# Edits to a Minibinder Against a Phage Associated Protein

The target is a phage associated protein from Pseudomonadota; the sequence shown may be one domain of it.

Target sequence: MVEAKIFILYGAANKGKSTTLNTLFNQICWKFSKFLVFFERHGNGLDFVAVFDHEGQRIGFYSSGDNEYEVRRNLYKLYSHNCDFIFGTSRTRGGSCDAVGCYAELLHGDVNIINWCEKFEPTDEDNERAVKELFKSFKNIINEL

Starting minibinder sequence: MKEKVKKLIEKLQKAKNLSEIEKEVREFVKDYSADEIQEVYDIVKEIGKDEESNFDPITVNIALKFLKELIERRKKEEAAQ

Structure prediction before any mutation:
Amino acid sequence: MVEAKIFILYGAANKGKSTTLNTLFNQICWKFSKFLVFFERHGNGLDFVAVFDHEGQRIGFYSSGDNEYEVRRNLYKLYSHNCDFIFGTSRTRGGSCDAVGCYAELLHGDVNIINWCEKFEPTDEDNERAVKELFKSFKNIINEL
Amino acid sequence: MKEKVKKLIEKLQKAKNLSEIEKEVREFVKDYSADEIQEVYDIVKEIGKDEESNFDPITVNIALKFLKELIERRKKEEAAQ
Repeated sequence: MVEAKIFILYGAANKGKSTTLNTLFNQICWKFSKFLVFFERHGNGLDFVAVFDHEGQRIGFYSSGDNEYEVRRNLYKLYSHNCDFIFGTSRTRGGSCDAVGCYAELLHGDVNIINWCEKFEPTDEDNERAVKELFKSFKNIINEL
Repeated sequence: MKEKVKKLIEKLQKAKNLSEIEKEVREFVKDYSADEIQEVYDIVKEIGKDEESNFDPITVNIALKFLKELIERRKKEEAAQ
């Protein structure tokens, strides 16, 4: 069994993916901001790329994944920061999710390292469910004490 | 003090990266004692909880990160005097 290294919140446009990633990132920062080593704001909205360094392991985040260009750009940035783990977004199908798959294949030779977390509706309830799932994955990575 | 802190956060929301945010926070508190930086920290935290203020939570969290680091550094400097 292969342990996941890429955690993707996916869904159709306007399902609250970027909002959910922002909420997740904010929750992580309340407890673990001392590990934040890179942050870059994209545009004037909620979009960002960030990297945590926990005991030599690098965990990257990107929030904008609505098209192939955004996903490729964000994955390249995170790769340049030597990220061992990635949390990001994509659409359900098309170029954005294909770019995630290509990255996994190129980096690890295996797309099974991708954990897909679906966003169903732009509701607070669905947002909270997805955040809880992804935050659990993050805590597993850092062996929270 | 609260109005100055709100203007700081507004400026930080325009910053592009971590380094720019750190620079602005450091400059804002450069002449403050550790106790005064603690006051700024408490105000930023209060503002971040106020849903009516509508400040960006990411910016607030990063500001708190740097303020906490600066408080600890300033305490060491003051203890060494």

Every structure and binding outcome described here is computed by a structure prediction model, not measured in a laboratory.

## L12F/N17D

The current lead is the starting design. Its L12, on helix 1, reaches the target's R41 through its backbone, not its side chain. N17, in the loop before helix 2, only grazes the target's F39 and E40. If L12F and N17D are made together, is the predicted binder stronger or weaker?

Weaker, by prediction, so the starting design stays the lead. The model finds no pose it trusts, leaving no new contacts to read. D17 would bring a negative charge toward the target's E40, which may contribute, but the pairing hides each edit's share.

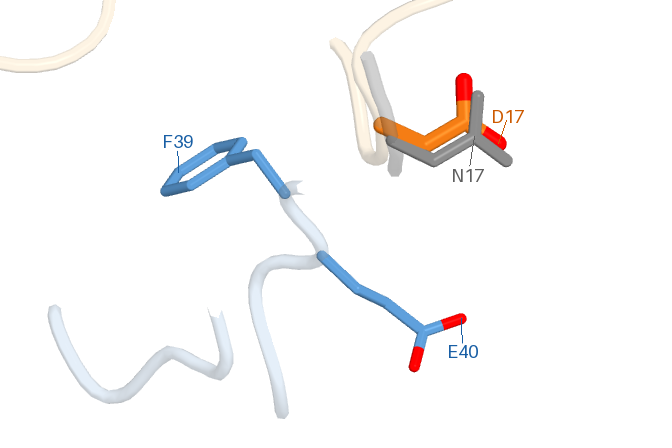
Close-up of N17D near the target's F39 and E40, with the old side chain in gray, the new one in orange and the target's residues in blue. Throughout, dashed lines are the polar contacts of just the one model drawn; some don't hold up in repeat predictions, and the text doesn't count them.

## K65P

K65 sits on helix 4, where its long side chain lies against the target's S33 and L36. Classify the effect of K65P on predicted binding: increased, decreased or unchanged?

Decreased, the model predicts, and the lead does not change. No reliable placement of the variant emerges. Proline is a poor fit inside a helix and lacks lysine's long chain, so either the fold or the contact could plausibly suffer.

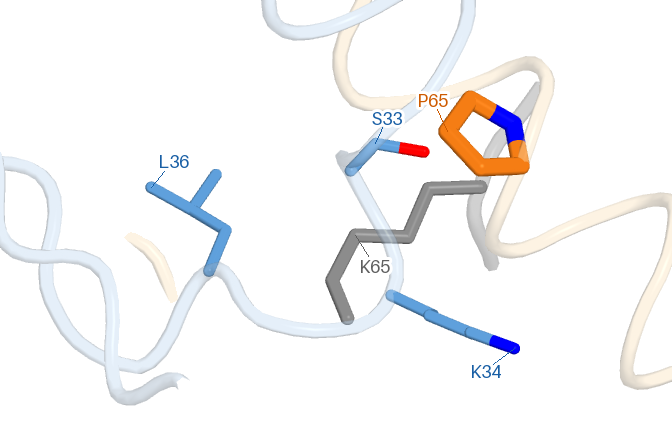
Close-up of K65P, with the target's S33, K34 and L36.

## K16R

K16 lies in the loop between helices 1 and 2. Its backbone hydrogen-bonds with the backbone of the target's R41. Would K16R be expected to help or hurt the interaction?

Neither, really: predicted binding is about the same, and the lead is kept. R16 holds the same backbone-to-backbone bond. That bond does not depend on the side chain, and the swap keeps the positive charge, which probably explains the small effect.

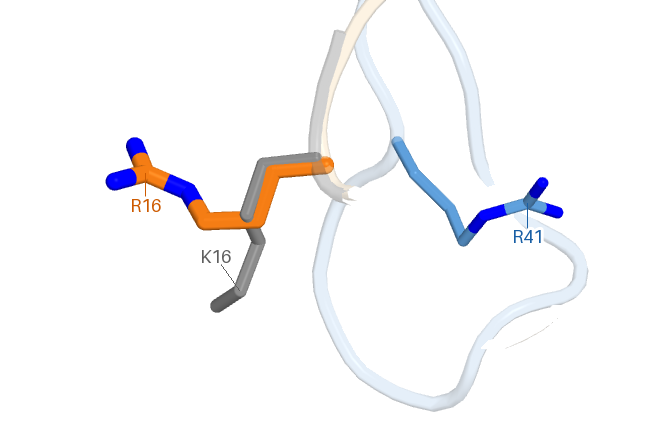
Close-up of K16R, with the target's R41.

## A15G/D56S

Both residues sit in loops and both meet the target's R41: A15 by a backbone hydrogen bond, D56 by a salt bridge, the pairing of opposite charges. With A15G and D56S together, would you expect a stronger or a weaker binder?

Neither; the prediction is comparable to before, and the lead stands. G15 keeps its backbone bond, while S56, which has no charge, hardly meets R41. The backbone bonds from L12 and Q13 to R41 also disappear. The salt bridge therefore seems less decisive than it looks, though two edits at once could mask opposing effects.

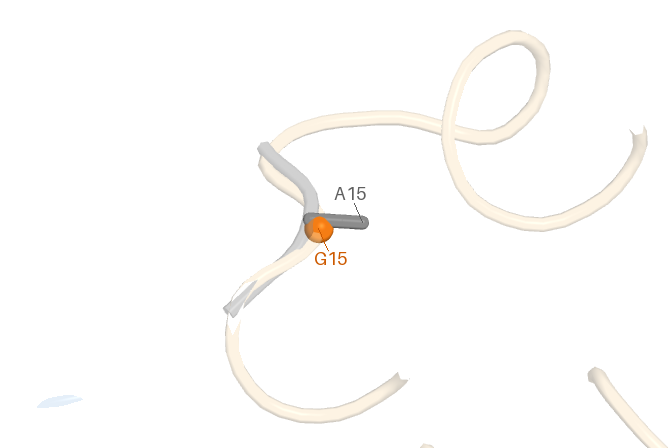
Close-up of A15G, where no target residue is close enough to be drawn.

## I58P

I58 is in the loop just before helix 4, with its greasy side chain against the target's N22, F25, F39 and F48. Is the predicted effect of I58P on binding an increase, a decrease or no change?

A decrease, so the starting design remains the lead. The model cannot settle on a bound arrangement. Proline is smaller than isoleucine and may fill this largely aromatic pocket less well in this design.

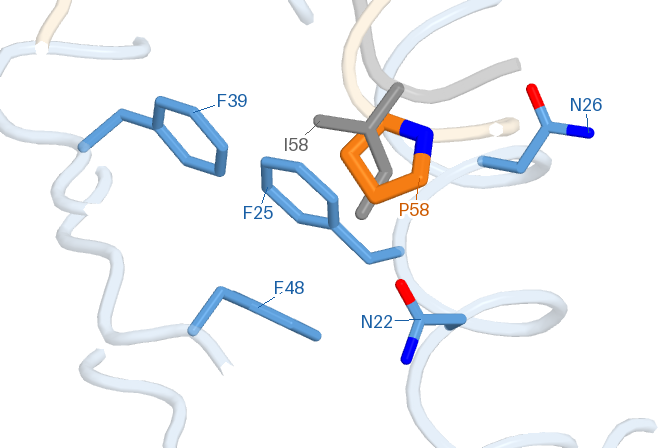
Close-up of I58P, with the target's N22, F25, N26, F39 and F48.

## L18F/I62N

L18, at the start of helix 2, nestles against the target's L36, V37, F38 and F39, and its backbone bonds with that of F39. I62, on helix 4, covers L36 and F39. Do L18F and I62N together help or hurt the predicted interaction?

They hurt it, and the lead is unchanged. The predicted complex is too uncertain to give contacts. N62 would put a polar group against a greasy surface, a likely cost, but the pair cannot show which edit matters more.

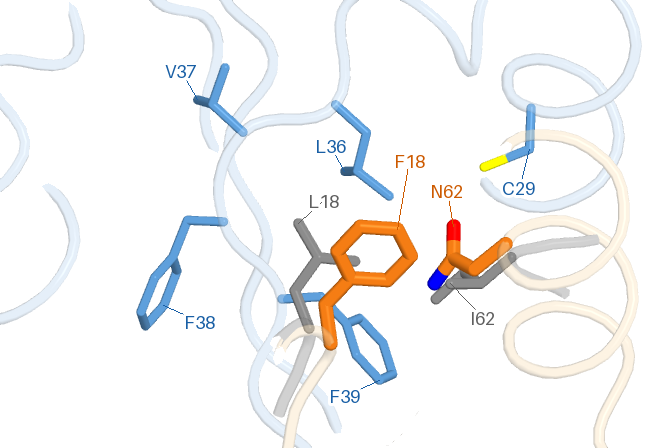
Close-up of L18F and I62N, the variant laid onto the earlier design's pose, with the target's C29, L36, V37, F38 and F39.

## K45E/I62E

K45, on helix 3, rests against the target's W30, while I62 again covers L36 and F39. If K45E and I62E go in together, is the modelled binder stronger or weaker?

Weaker, and the lead holds its place. Again no dependable pose appears. A charged E62 facing L36 and F39 is a plausible problem, since burying a charge against greasy residues is costly; K45E may also contribute.

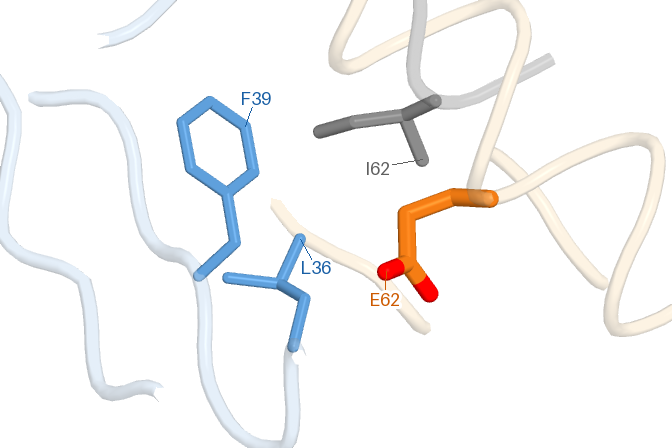
Close-up of I62E, with the target's L36 and F39.

## L12V/I58V

L12 offers R41 its backbone, and I58 fills the space beside N22, F25, F39 and F48. Both edits keep a greasy side chain but make it smaller. Classify the predicted effect of L12V with I58V: increased, decreased or unchanged?

Decreased, so the lead stays put. The model commits to no bound pose. Valine at 58 would fill less space among the aromatic residues, which may matter, but L12V cannot be ruled out as the cause.

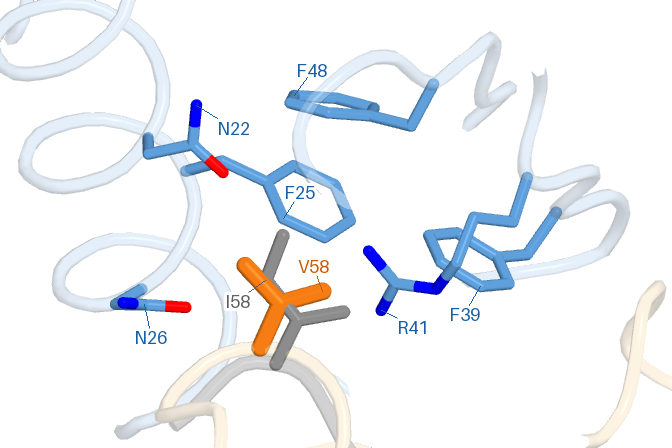
Close-up of I58V, with the target's N22, F25, N26, F39, R41 and F48.

## N17T/N61P

N17 skims the target's F39 and E40. N61, near the start of helix 4, hydrogen-bonds to N26 and lies against C29 and W30. Would N17T and N61P together be predicted to help or hurt?

Help: predicted binding improves, and this variant becomes the current lead. T17 still only brushes F39, and P61 keeps just C29. Elsewhere, K49 and V60 now lean on W30, and the backbone of P57 bonds to N26, while L12 loses its backbone bond to R41. The extra cover over W30 may outweigh the losses, but the credit belongs to the pair.

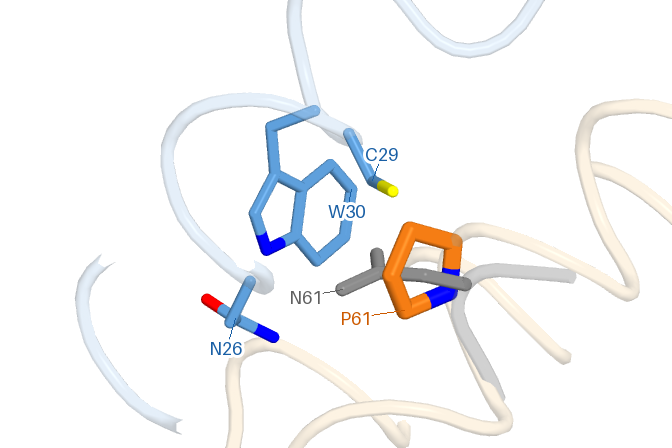
Close-up of N61P, with the target's N26, C29 and W30.

## L18P

In the new lead, L18 still sits against L36, V37, F38 and F39 and keeps its backbone bond with F39. Does L18P give a stronger or a weaker predicted binder?

Much weaker; the lead is retained. No trustworthy pose remains. Proline's smaller, more rigid side chain probably cannot replace leucine's cover over this greasy patch.

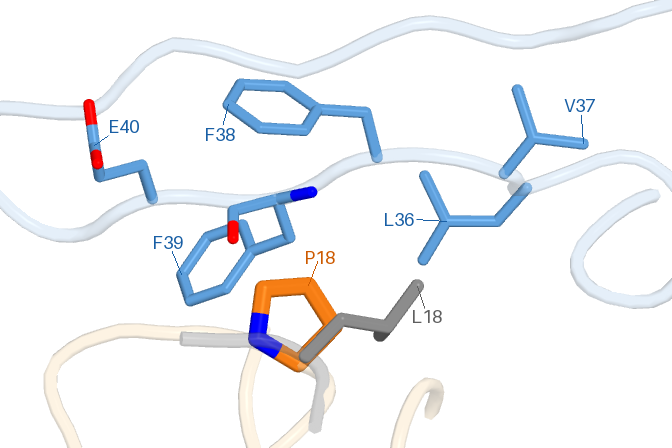
Close-up of L18P, the variant laid onto the earlier design's pose, with the target's L36, V37, F38, F39 and E40.

## L18F

This edit appeared earlier beside I62N; now it stands alone, on the current lead. L18 has the same four neighbors and the same backbone bond. Is predicted binding increased, decreased or unchanged by L18F?

Sharply decreased, and the lead is not replaced. The model gives no firm pose. Phenylalanine is greasy too, so greasiness alone is evidently not enough; its bulkier ring may not fit where leucine does.

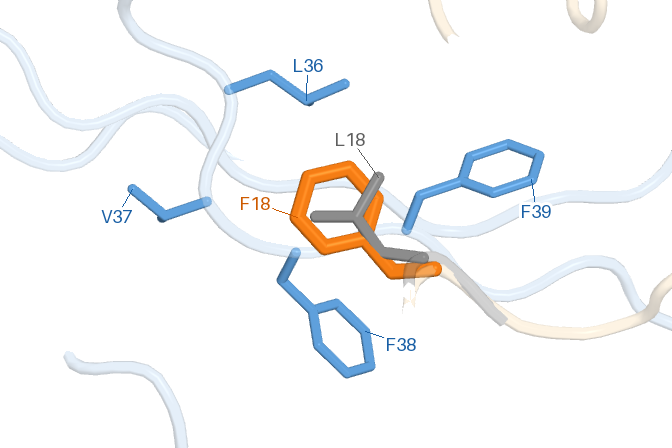
Close-up of L18F, with the target's L36, V37, F38 and F39.

## L12D/K65T

L12 now makes only slight contact with R41. K65 lies along S33 and L36, and its side chain hydrogen-bonds to the backbone of L36. Would L12D and K65T together help or hurt, by prediction?

They hurt badly, and the lead carries on. The bound pose is lost to confidence. Threonine is much shorter than lysine and probably cannot reach as far, but L12D came with it, so the blame stays shared.

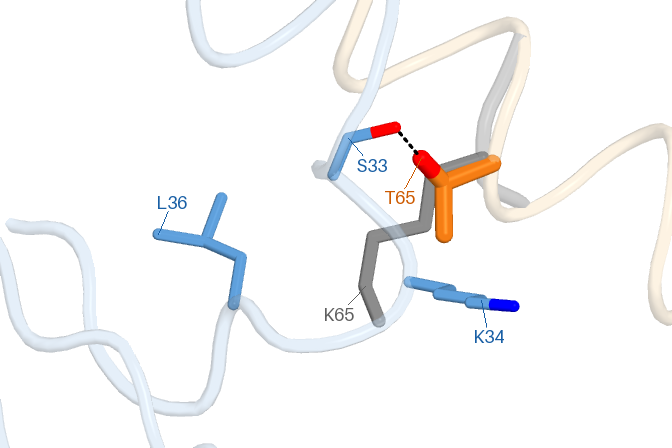
Close-up of K65T, with the target's S33, K34 and L36.

## I62T

I62 covers the target's L36 and F39 from helix 4. Here it changes alone. Does I62T make the predicted binder stronger or weaker?

Far weaker, so the lead remains. No credible pose is returned. Threonine is smaller and more polar than isoleucine, a likely handicap against two greasy residues.

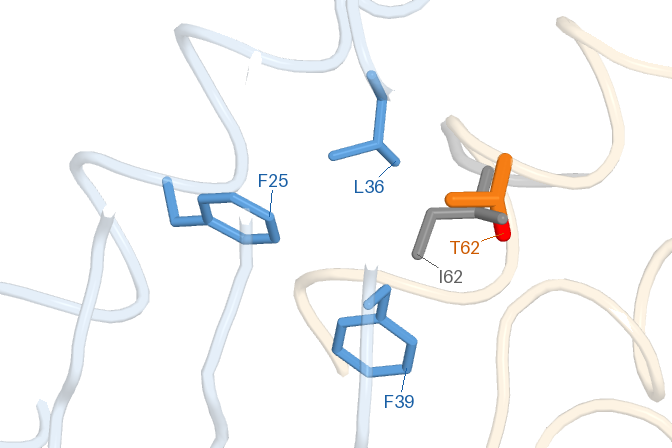
Close-up of I62T, with the target's F25, L36 and F39.

## K16R on the current lead

K16 keeps its backbone bond with R41, and its side chain now also hydrogen-bonds to the backbone of the target's G43. How would you classify the predicted effect of K16R here: increased, decreased or unchanged?

Unchanged, or nearly so, and the lead stays. R16 keeps both links and adds a side-chain bond to the backbone of R41, while K65 loses its contacts with L36. As before, the likely reason is that one positively charged side chain replaces another.

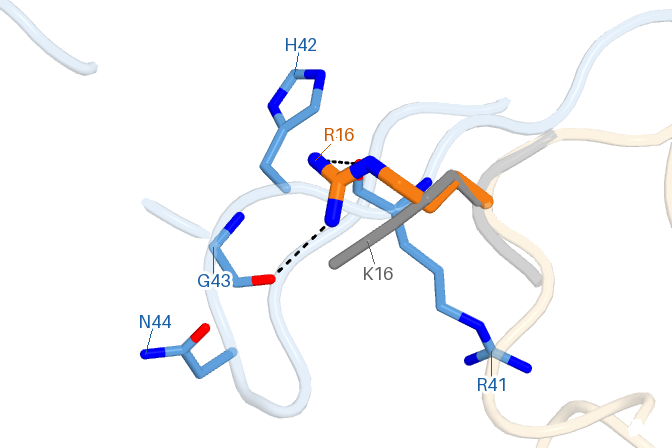
Close-up of K16R on the later lead, with the target's R41, H42, G43 and N44.

## I58P on the current lead

I58P returns, this time in a design that already carries N17T and N61P. I58 lies against F25, F39 and F48. Would the edit now be expected to help or hurt?

Help, and by a wide margin: the variant becomes the current lead. P58 touches F25, C29 and F39. L12 regains its backbone bond to R41 and P61 reaches W30, but Q13's backbone bond to R41, D56's salt bridge with R41 and P57's backbone bond to N26 are gone. This mixed exchange doesn't explain so large a gain. The same edit fails on the starting design, so its value seems to depend on the surrounding sequence.

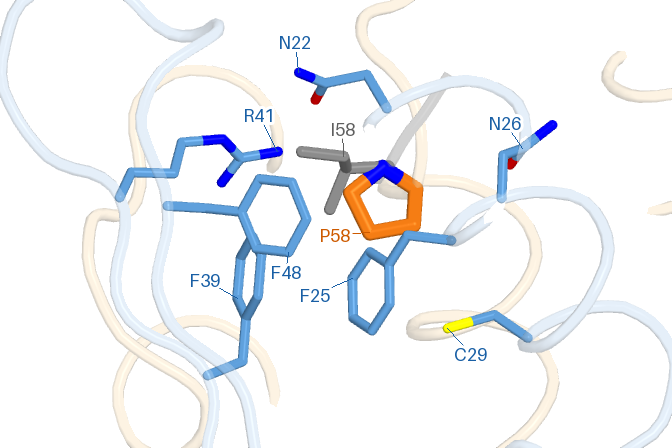
Close-up of I58P on the later lead, with the target's N22, F25, N26, C29, F39, R41 and F48.

## D56K

With its salt bridge gone, D56 only skirts the target's R41 and G45. D56K would place a positive charge near the positive R41. Is the predicted binder stronger or weaker?

Much stronger, and this variant takes over as the current lead. K56 lies along R41 despite the like charges, and its side chain hydrogen-bonds to the backbone of N44. E52 gains a hydrogen bond to W30 and lies against it, and K65's side chain bonds to the backbone of S33; L12 loses its backbone bond to R41. Lysine's longer reach may offset the repulsion.

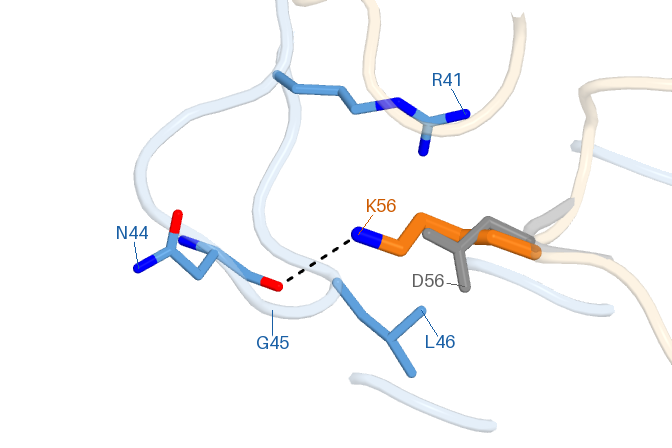
Close-up of D56K, with the target's R41, N44, G45 and L46.

## P58S

P58 now touches F25, N26, C29 and F39. Classify the predicted effect of P58S on binding: increased, decreased or unchanged?

Decreased, so P58 stays in the lead. S58 keeps only F25. K16 loses its side-chain bond to the backbone of G43, and E52 loses its contacts with W30. Serine is small and polar, probably a poor substitute beside aromatic residues.

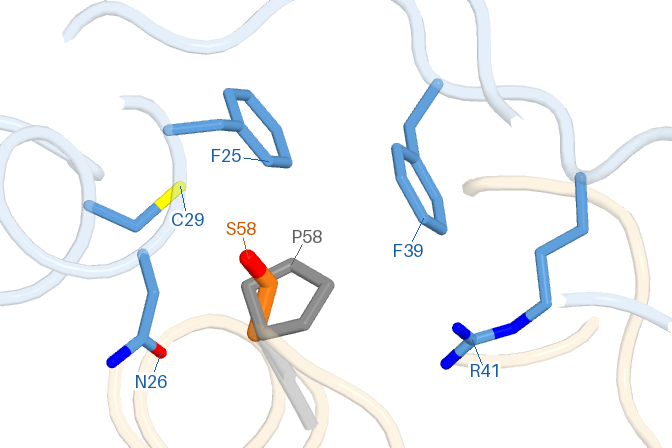
Close-up of P58S, with the target's F25, N26, C29, F39 and R41.

## L18Q/K56E

L18 still covers L36, V37, F38 and F39, with its backbone bond to F39. K56 lies along R41 and bonds to the backbone of N44. Would L18Q and K56E together help or hurt the predicted interaction?

Hurt, severely, and the lead is kept. No confident complex forms. E56 would bring a charge opposite to R41's, yet that does not rescue the pair. Polar Q18 against a greasy patch is a likely burden, though K56E may share the blame.

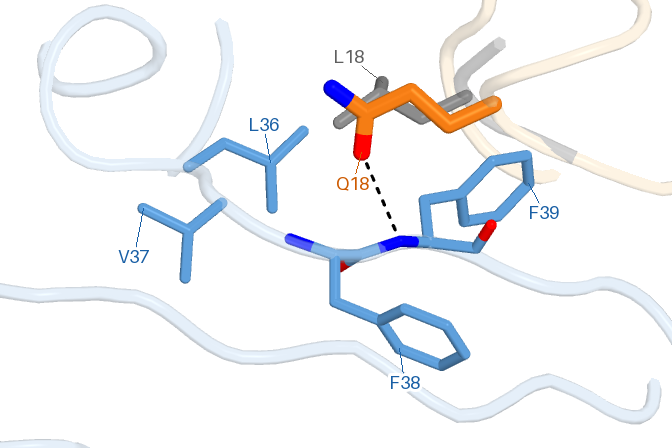
Close-up of L18Q, with the target's L36, V37, F38 and F39.

## The best design

The best prediction belongs to the starting design carrying N17T/D56K/I58P/N61P, and it ranks far above the start.

Final minibinder sequence: MKEKVKKLIEKLQKAKTLSEIEKEVREFVKDYSADEIQEVYDIVKEIGKDEESNFKPPTVPIALKFLKELIERRKKEEAAQ

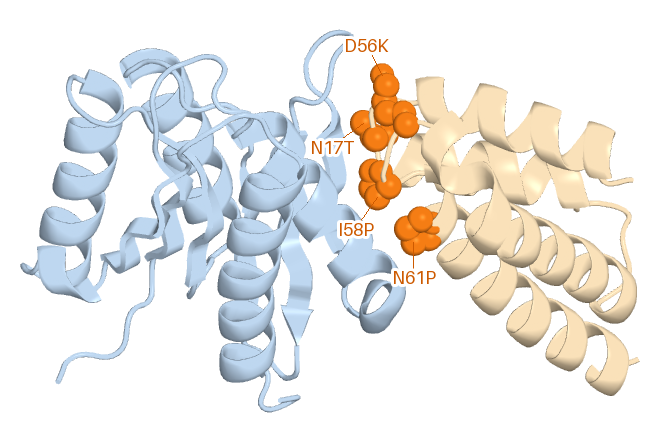
The whole final complex, with the target in pale blue, the binder in pale orange and the side chains that differ from the start as orange spheres.

## What this target wants from a binder

The predictions favor a greasy core over the target's L36, V37, F38 and F39. Leucine at binder position 18 is the clearest case: proline and phenylalanine each fail alone, and glutamine fails alongside K56E. Isoleucine at 62 comes next. Threonine fails there alone, and asparagine and glutamate fail in pairs, so avoid polar or charged side chains at this position.

At 58, beside F25 and F39, the best choice depends on context. Proline loses to isoleucine in the starting design but wins once N17T and N61P are present, and serine then falls short of proline. Proline at 61 also belongs to the best design, though its benefit was never separated from N17T. Inside helix 4, proline at 65 is disfavored; keep the long lysine there, while noting that threonine was tested only with L12D.

Around R41, the binder's backbone does much of the work, and lysine or arginine at 16 serves about equally well. At 56, lysine beats aspartate in the later design, so matching opposite charges is not a sufficient guide; a long side chain that reaches the backbone of N44 may be worth more. Cover over W30 accompanies several gains and is worth preserving. Whether any of these designs really binds remains unknown.